# Mutations in an antibody Fv modelled against a bacterial DeoR-type helix-turn-helix protein

An isoleucine set in a loop, directly after a pair of lysines, distinguished the site studied here. The target was a bacterial HTH deoR-type domain-containing protein, possibly represented by a single domain, and the binder was an antibody Fv. All structures and all statements about binding came from computation, and none from experiment.

Target sequence: MRDSVGKQISVSERQIKLIEKLKEIGEISVPDARQVLPMVSDDTILRDFNDLVEKKIIKKKGHTKGARYILK

Starting heavy and light variable domains: VH: EVQLVESGAEVKKPGSSVKVSCKASGGTLSRSAISWVRQAPGQGLEWMGGINLFLDRLNYAQKFQGRVTITADRSTSTVYMELSGLRSEDTAVYYCARAANPLLLDSFDLWGRGTLVTVSS VL: QSVLTQPPSASGTPGQRVTISCSGSSSNTGSKYMYWYQQLPGTAPKLLIYRYDKRASGVPDRFSGSKSGTSASLAISGLRSEDEADYYCATYDFSKSTSVFGGGTKLTVL

Structure prediction before any mutation:
């Protein structure tokens, strides 16, 4: 989510917001991420998720595209 | 401004346990990751373990597995490290340190002043 | 298992440039990041450099970090007597969620 003046947020700030949302709803998808990061492209959100998966912070649920993510 | 305030120096006998506290003042622990790092006299820094209160994760260095216990009290913003089965080689300064990024536990930008624990018979 | 190797000591005279190396054996950590800490006598460590080459807040620009392969270097230009301290490199193991410190380098000025 950008602030009211559209200010860009850092990678750390984005990923913290994604994890906060994930903790709230139990399982997060790209559409869920858009609710908390509305000015961030889907590609950026996917890169953030993939980085968190690589670091073993979250894992991808299922083996299909359009996946959901949970805390590992 | 956040500070990490550690408990005072302790003198312990071999075979006993010590519990050192680390209080975060001026903030909360809800987005904090706190590690314990010790330093024996004239020696280097040694990471013992850490608690990530943002991710609800707890990890210990293999060397200390089974002897160290790290806990937190969120209501008092305090993290504790307990080391059991003390030996003379456990004589060291014990630091608590906060990770700058709670997702990584690796860049410690805030440190306590350290707690000297002396183990002697 | 990964070990971070530093020279046990380094020295220089005021105004010179000194480099301190930190090398790791082959690692399965997945981490590309190296960190540097300064420890002045009788004090807690202080973060100098994060993620190989980024200075922490308040660190003078005469401190710099760099990467070459699996090794990292800390450089101190314009060496001052107050730079006399112990310097530690560190890294993070993502697979084990643990930190590792190098053995430390004692820097002597003059």

Residues were numbered sequentially along each chain, without an antibody numbering scheme. Binder residues are labelled heavy or light, and all others belong to the target.

In the starting model, heavy Phe54 lay against helical Ile16, Ile19 and Glu20, with a backbone hydrogen bond to Lys23. Heavy Arg31 formed a salt bridge with Glu20. Heavy Leu55, Arg57 and Leu103 gathered around the loop isoleucine, Ile57, and light Phe94 rested on Lys55. Each design was made from, and compared with, the best one so far, termed the parent.

## 1. Heavy 54, 102 and 103

Heavy p.Phe54Met, p.Pro102Asp and p.Leu103Met were tested together, and predicted binding worsened greatly. No reliable pose emerged. In the parent, heavy Phe54 and Leu103 had covered Ile16 and its neighbours, while heavy Pro102 grazed Ile16. Flexible methionines may have fitted less snugly, and aspartate would have brought charge near a nonpolar surface.

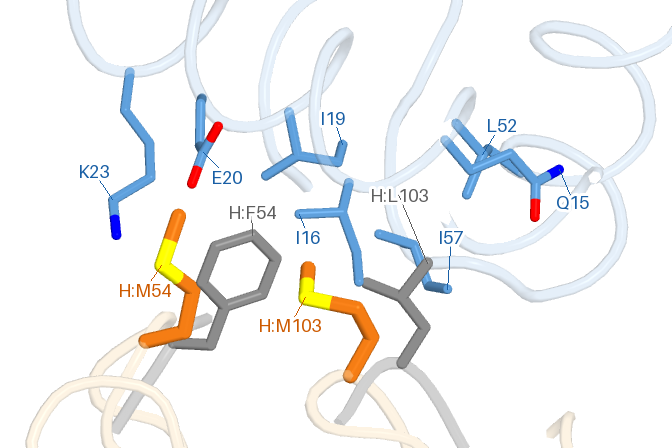
Heavy p.Leu103Met and p.Phe54Met are overlaid on the parent pose near Ile16, Ile19 and Ile57, with old side chains gray, new ones orange and target residues blue. In every panel, a dashed line is a polar contact in that particular model; the text counts only contacts that most of the models share.

## 2. Heavy 54 and 102

Here heavy p.Phe54Val and p.Pro102Leu were examined. Predicted binding was diminished, and the Fv could not be placed with confidence. Valine may have been too short to reach across Ile16 and Ile19, and losing proline beside Ile16 may have loosened CDR-H3.

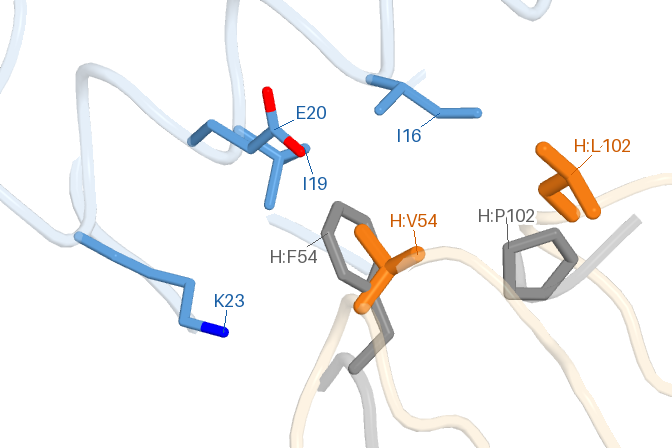
Heavy p.Phe54Val and p.Pro102Leu are shown with Ile16, Ile19, Glu20 and Lys23.

## 3. Heavy 55, 101 and 103, light 94

The design with heavy p.Leu55Ile, p.Asn101Tyr and p.Leu103Gln and light p.Phe94Glu was expected to bind far more weakly than the parent. Its pose was uncertain. Both heavy leucines had touched Ile57, heavy Asn101 had hydrogen-bonded to Ser12, and light Phe94 had covered Lys55. Polar glutamine among Gln15, Ile16 and Ile57 was one plausible liability.

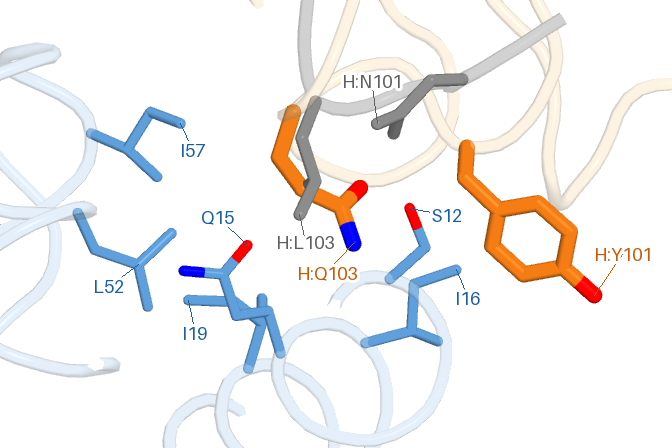
Heavy p.Leu103Gln and p.Asn101Tyr are overlaid on the parent pose near Ser12, Gln15, Ile16 and Ile57.

## 4. Heavy 31 and 104

Against the target, heavy p.Arg31Thr with p.Leu104Met performed far worse than the parent in the prediction. No dependable complex was obtained. Short, neutral threonine could not reproduce the salt bridge to Glu20, which seemed the likelier cost because heavy Leu104 had only brushed Lys55.

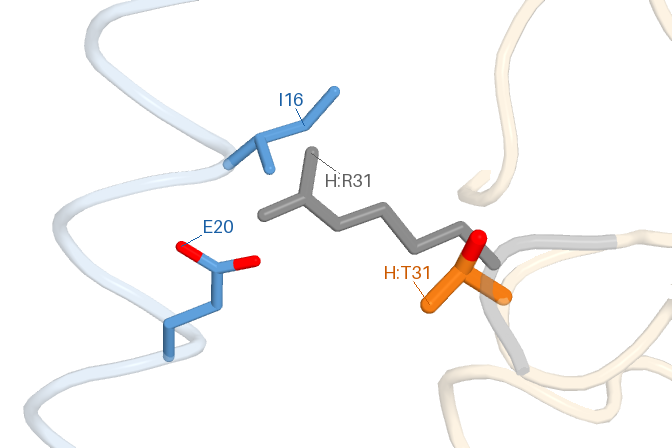
Heavy p.Arg31Thr is overlaid on the parent pose beside Ile16 and Glu20.

## 5. Heavy 57 and 104, light 94 and 95

Heavy p.Arg57Glu and p.Leu104Tyr were combined with light p.Phe94Trp and p.Ser95Glu, and predicted binding held about level. In a shifted pose, heavy Glu57 gave up the arginine's hydrogen bonds to the backbone of Lys56, Ile57 and Lys72. Heavy Tyr104 hydrogen-bonded to Lys55 and leaned on Ile57, light Trp94 stayed on Lys55, and light Glu95 paired with Lys56. Light Arg51, however, approached the like-charged Lys55. Gains and losses apparently cancelled, and the parent was kept.

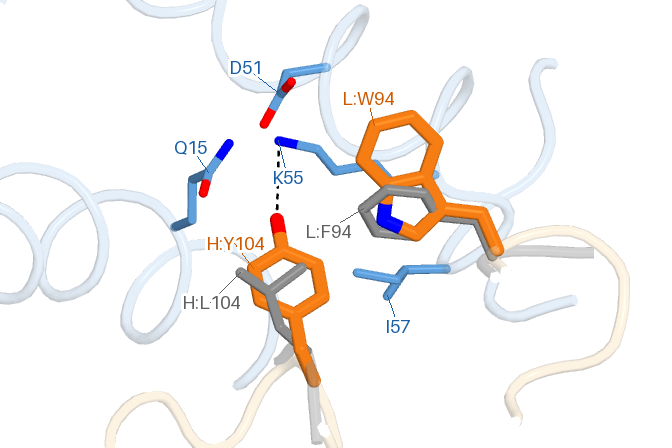
Heavy p.Leu104Tyr and light p.Phe94Trp are shown near Lys55 and Ile57, with the parent laid onto the new pose.

## 6. Heavy 100 and 101, light 56 and 98

Heavy p.Ala100Gly and p.Asn101Asp were examined with light p.Ala56Pro and p.Thr98Ser. Modelled binding was sharply diminished, with no settled pose. Of these residues, only heavy Asn101 had steadily touched the target, at Ser12. Aspartate could still accept a hydrogen bond, so the contacts did not explain the loss.

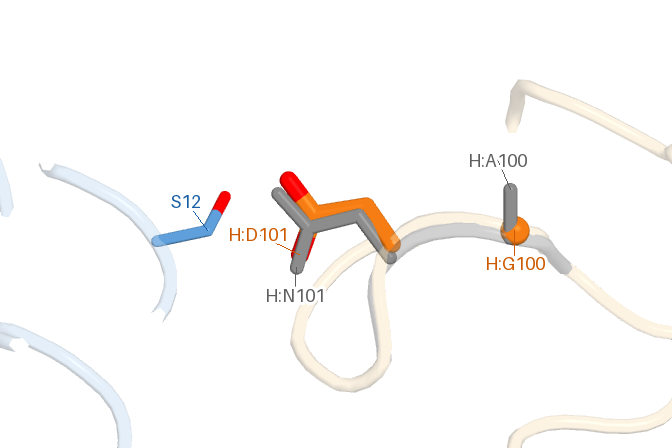
Heavy p.Asn101Asp and p.Ala100Gly are overlaid on the parent pose near Ser12.

## 7. Heavy 31 and 103

Relative to the parent, the design carrying heavy p.Arg31Gly and p.Leu103Phe was predicted to bind much more weakly. It lacked a credible pose. Glycine removed the charge that had paired with Glu20, and a rigid ring may have crowded the leucine's space among Gln15, Ile16 and Ile57.

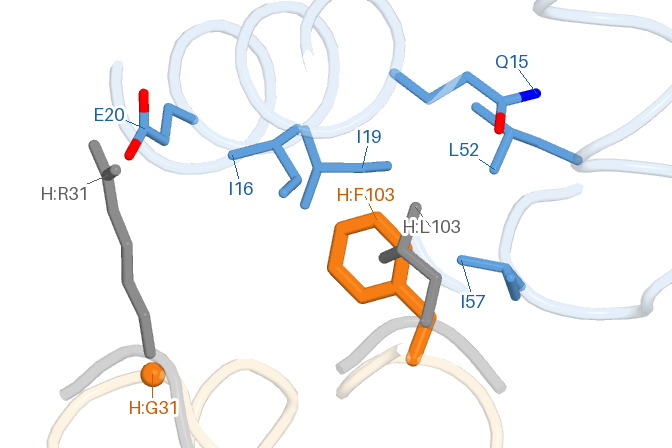
Heavy p.Leu103Phe and p.Arg31Gly are overlaid on the parent pose near Gln15, Ile16, Glu20 and Ile57.

## 8. Heavy 104, light 95

Heavy p.Leu104Ile with light p.Ser95Glu outperformed the parent in the prediction, and both mutations were carried forward. Light Ser95 had scarcely reached Lys56, whereas the longer, acidic glutamate formed a salt bridge with it. That pairing plausibly drove the gain, since heavy Ile104 made no steady contact. The improvement came even though light Arg51 neared Lys55 and heavy Arg57 stopped packing against Ile57.

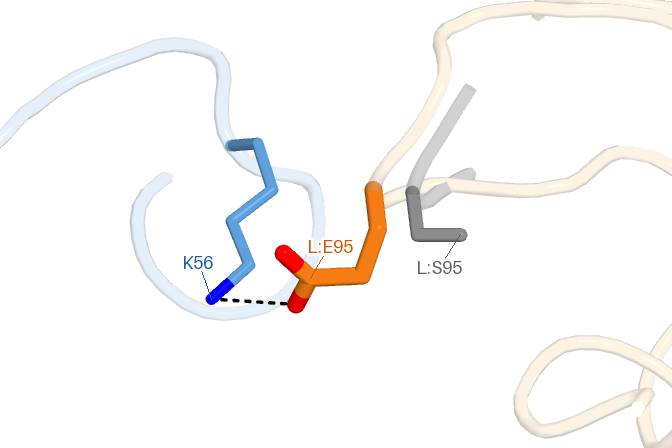
Light p.Ser95Glu is shown beside Lys56.

## 9. Heavy 54 and 101, light 51 and 94

Heavy p.Phe54Ile and p.Asn101Asp were joined by light p.Arg51Trp and p.Phe94Arg, and predicted binding improved. This design became the parent.

The pose shifted, and charges appeared better matched. Heavy Asp101 exchanged a faint touch on Ser12 for a salt bridge with Lys55 and a hydrogen bond to Gln8. Light Trp51 removed a positive charge near Lys55 and lay against Gln8. Light Arg94 extended along Glu54, Lys55 and Lys56, engaging both the carboxylate and the backbone of Glu54. Heavy Ile54 left Glu20 but retained Ile16, Ile19 and the backbone bond to Lys23.

Elsewhere, heavy Asp56 paired with Lys23, heavy Pro102 met Ser12 and light Tyr33 hydrogen-bonded to Glu54, while heavy Arg57 released the backbone of Lys56 and Ile57. No single mutation could be credited.

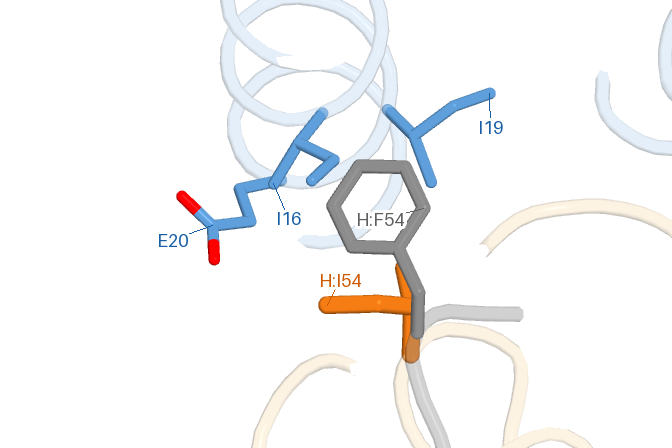
Heavy p.Phe54Ile is shown near Ile16, Ile19 and Glu20, with the preceding design laid onto the new pose.

## 10. Heavy 54 and 104, light 50

Here heavy p.Ile54Asp and p.Ile104Tyr were examined with light p.Tyr50Thr. Computed binding was greatly diminished, and the pose was unresolved. Aspartate was probably ill suited to Ile16 and Ile19, and threonine lacked the reach of light framework Tyr50, which had bonded to the Val5 backbone. Heavy Ile104 had by then settled against Lys55 and Ile57, although tyrosine had fitted there in the pose of design 5.

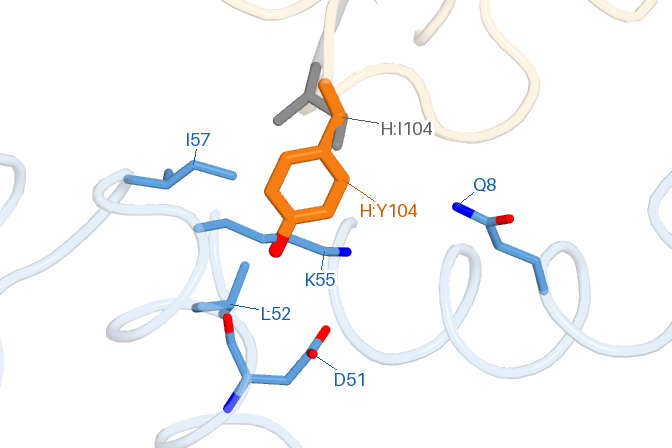
Heavy p.Ile104Tyr is overlaid on the parent pose near Gln8, Lys55 and Ile57.

## 11. Heavy 54, 102 and 104

The design with heavy p.Ile54Phe, p.Pro102Gly and p.Ile104Leu was modelled as a far weaker binder than the parent. No trustworthy pose was found. Glycine removed the proline ring from Ser12 and Ile16 and may have made CDR-H3 too mobile. The other mutations restored starting residues, which need not have suited the shifted interface.

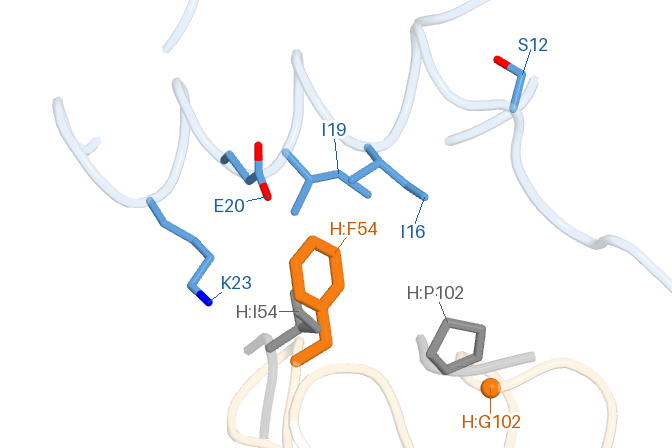
Heavy p.Ile54Phe and p.Pro102Gly are shown with Ser12, Ile16 and Ile19.

## 12. Heavy 31 and 54, light 94

Heavy p.Arg31Asp and p.Ile54Phe with light p.Arg94Phe were predicted to perform far below the parent. Placement of the Fv was doubtful. Aspartate would have faced Glu20 with a like charge, and light Phe94 could neither pair with Glu54 nor bond to its backbone. Both acidic residues thus lost their arginine partners.

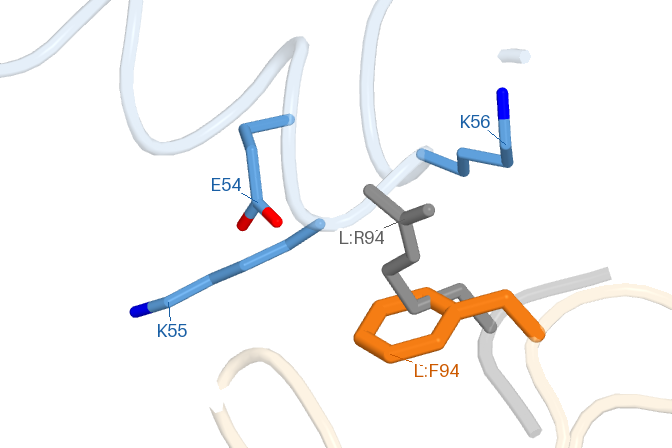
Light p.Arg94Phe is overlaid on the parent pose near Glu54, Lys55 and Lys56.

## 13. Heavy 54 and 103, light 94 and 95

Heavy p.Ile54Phe and p.Leu103Ile accompanied light p.Arg94Phe and p.Glu95Ser, and predicted binding worsened steeply. The model gave no firm pose. The light mutations removed the charges that had paired with Glu54, Lys56 and Lys72. Branching nearer the backbone at heavy 103 may also have disturbed its fit against Gln15, Ile19 and Ile57.

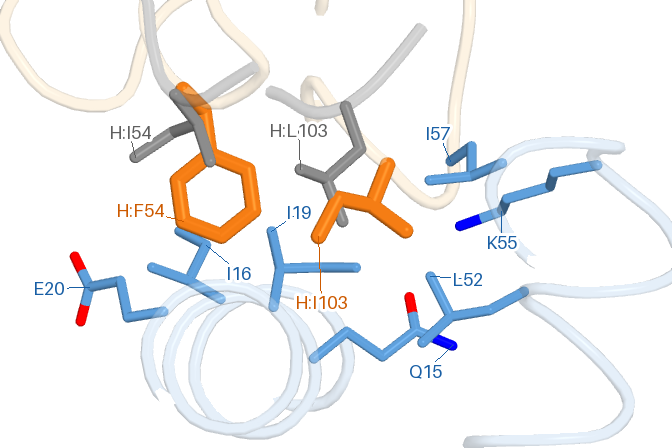
Heavy p.Leu103Ile and p.Ile54Phe are overlaid on the parent pose near Gln15, Ile16, Ile19 and Ile57.

## 14. Heavy 100 and 104, light 95

Here heavy p.Ala100Gly and p.Ile104Leu were examined with light p.Glu95Tyr. Predicted binding was enhanced, and this design became the parent. The pose moved again. Heavy Gly100 lost the alanine's contact with Val5, and heavy Leu104 kept Lys55 and Ile57. Light Tyr95 lay along Lys56 but gave up the salt bridges to Lys56 and Lys72, while light Arg94 left Lys55.

These mostly subtractive changes did not account for the gain. They did suggest that an aromatic ring against the lysine's aliphatic stem could substitute for a charge pair.

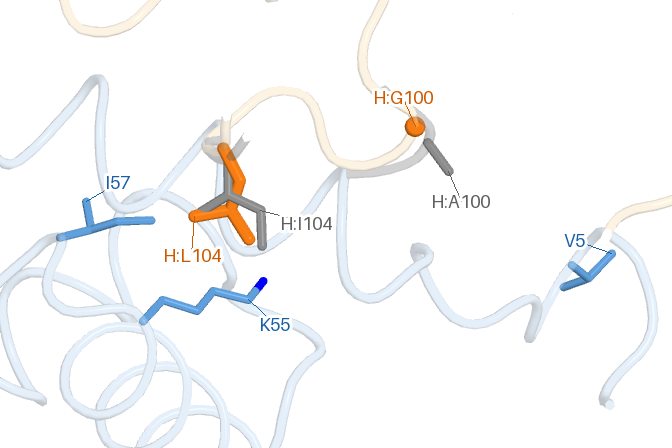
Heavy p.Ile104Leu and p.Ala100Gly are shown with Val5, Lys55 and Ile57.

## 15. Heavy 55, 101, 103 and 104

Compared with the parent, the design bearing heavy p.Leu55Tyr, p.Asp101Phe, p.Leu103Tyr and p.Leu104Ile was expected to bind much more weakly. No convincing pose resulted. Phenylalanine could not maintain the salt bridge to Lys55. The replaced leucines had all touched Ile57, where the larger tyrosines may have been too bulky.

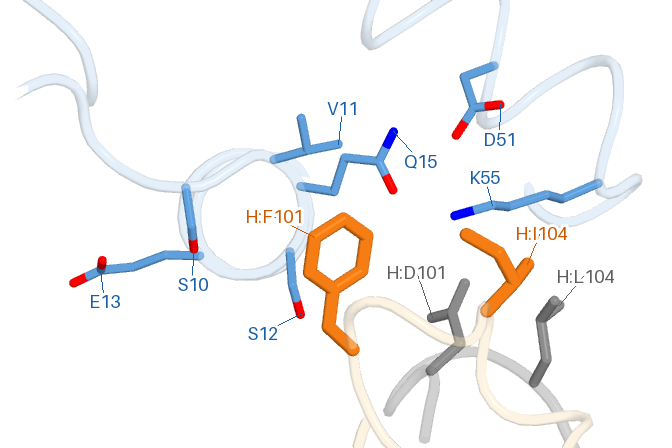
Heavy p.Asp101Phe and p.Leu104Ile are overlaid on the parent pose near Ser12, Gln15, Asp51 and Lys55.

## 16. Light 94 and 95

Light p.Arg94Phe with p.Tyr95Ser fared far worse than the parent in the calculation. In a displaced pose, light Phe94 rested on Lys55 without the arginine's bonds to Glu54, and light Ser95 lost touch with Lys56. Light Tyr33 also lost its hydrogen bond to Glu54, heavy Leu103 left Ile19, and heavy Leu104 left Ile57. This CDR-L3 pair therefore appeared to help position the heavy chain as well.

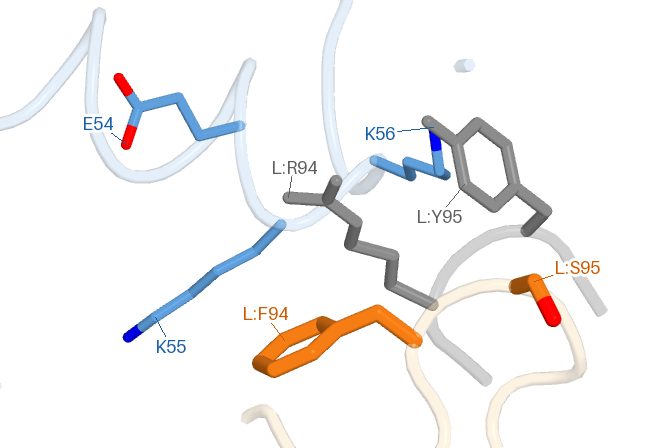
Light p.Arg94Phe and p.Tyr95Ser are shown with Glu54, Lys55 and Lys56.

## 17. Heavy 31 and 102, light 33 and 94

Heavy p.Arg31Ile and p.Pro102Gln were paired with light p.Tyr33Phe and p.Arg94Lys, and modelled binding worsened greatly. The pose could not be established. Isoleucine offered Glu20 no charge, and glutamine put a polar group by Ile16. At Glu54, phenylalanine lacked the hydrogen-bonding hydroxyl, and lysine, though positive, may not have spanned carboxylate and backbone as arginine had.

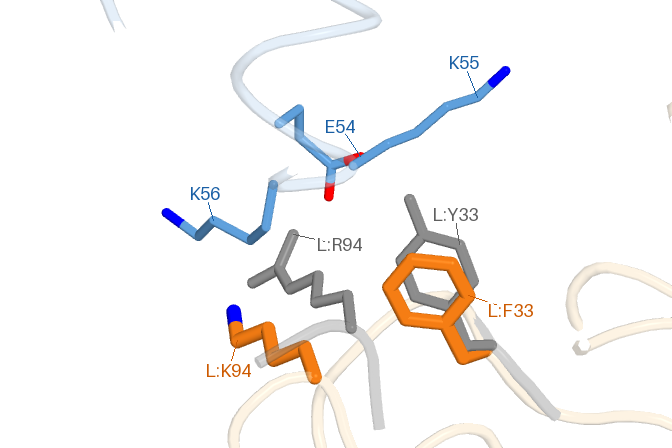
Light p.Arg94Lys and p.Tyr33Phe are overlaid on the parent pose near Glu54, Lys55 and Lys56.

## 18. Heavy 54, light 94

Here heavy p.Ile54Phe and light p.Arg94Phe were examined. Predicted binding was greatly diminished, without an assured pose. Heavy Ile54 had sat against Ile16, and light Arg94 had held Glu54. Every design that returned light 94 to phenylalanine fared much worse, implicating the lost Glu54 bonds, although that mutation was never made alone.

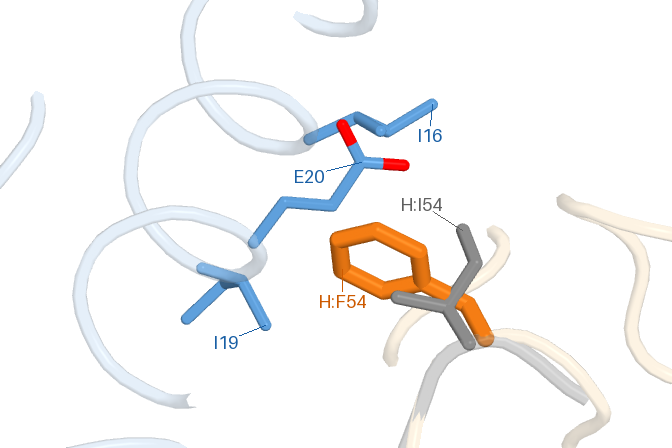
Heavy p.Ile54Phe is overlaid on the parent pose near Ile16, Ile19 and Glu20.

## The resulting Fv and the preferences of the site

Design 14 was the best overall, with a confidently modelled interface and far better predicted binding than the starting Fv. It retained heavy p.Phe54Ile, p.Ala100Gly and p.Asn101Asp and light p.Arg51Trp, p.Phe94Arg and p.Ser95Tyr. Heavy 104 had returned to leucine.

Final sequence: VH: EVQLVESGAEVKKPGSSVKVSCKASGGTLSRSAISWVRQAPGQGLEWMGGINLILDRLNYAQKFQGRVTITADRSTSTVYMELSGLRSEDTAVYYCARAGDPLLLDSFDLWGRGTLVTVSS VL: QSVLTQPPSASGTPGQRVTISCSGSSSNTGSKYMYWYQQLPGTAPKLLIYWYDKRASGVPDRFSGSKSGTSASLAISGLRSEDEADYYCATYDRYKSTSVFGGGTKLTVL

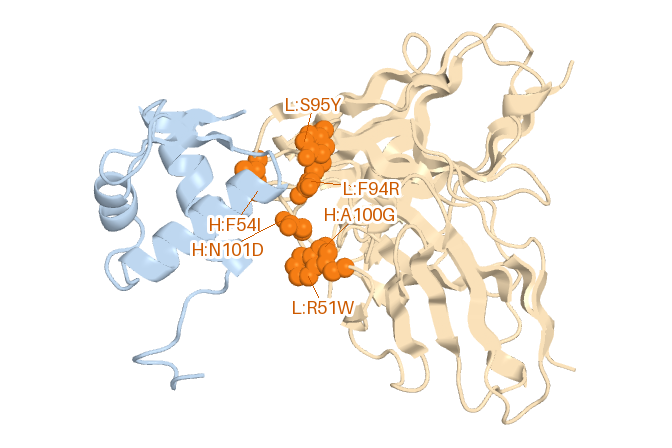
The whole final complex is shown with the target pale blue, the binder pale orange and side chains that differ from the start as orange spheres.

Because mutations always came in groups, preferences at single positions remained inferences. The predictions favored an aliphatic centre, with heavy Ile54 and Pro102 on Ile16, heavy Leu103 against Gln15, Ile19 and Ile57, and heavy Leu55 and Leu104 also on Ile57.

Around that centre they favored complementary charges: heavy Arg31 for Glu20, heavy Asp56 for Lys23, heavy Asp101 for Lys55 and light Arg94 for Glu54. Heavy Asp101 had also appeared in an unsuccessful design, so its value probably depended on its neighbours. Light Tyr33 supplied a hydroxyl to Glu54, and heavy Arg57 bonded to the Lys72 backbone. Lys56 was best served by tyrosine or glutamate at light 95, which reached further than serine.

The predictions disfavored designs that replaced heavy Arg31, Pro102 or Leu103, put an acid at heavy 54, or removed light Arg94 once it engaged Glu54. A positive charge at light 51, close to Lys55, also appeared best avoided.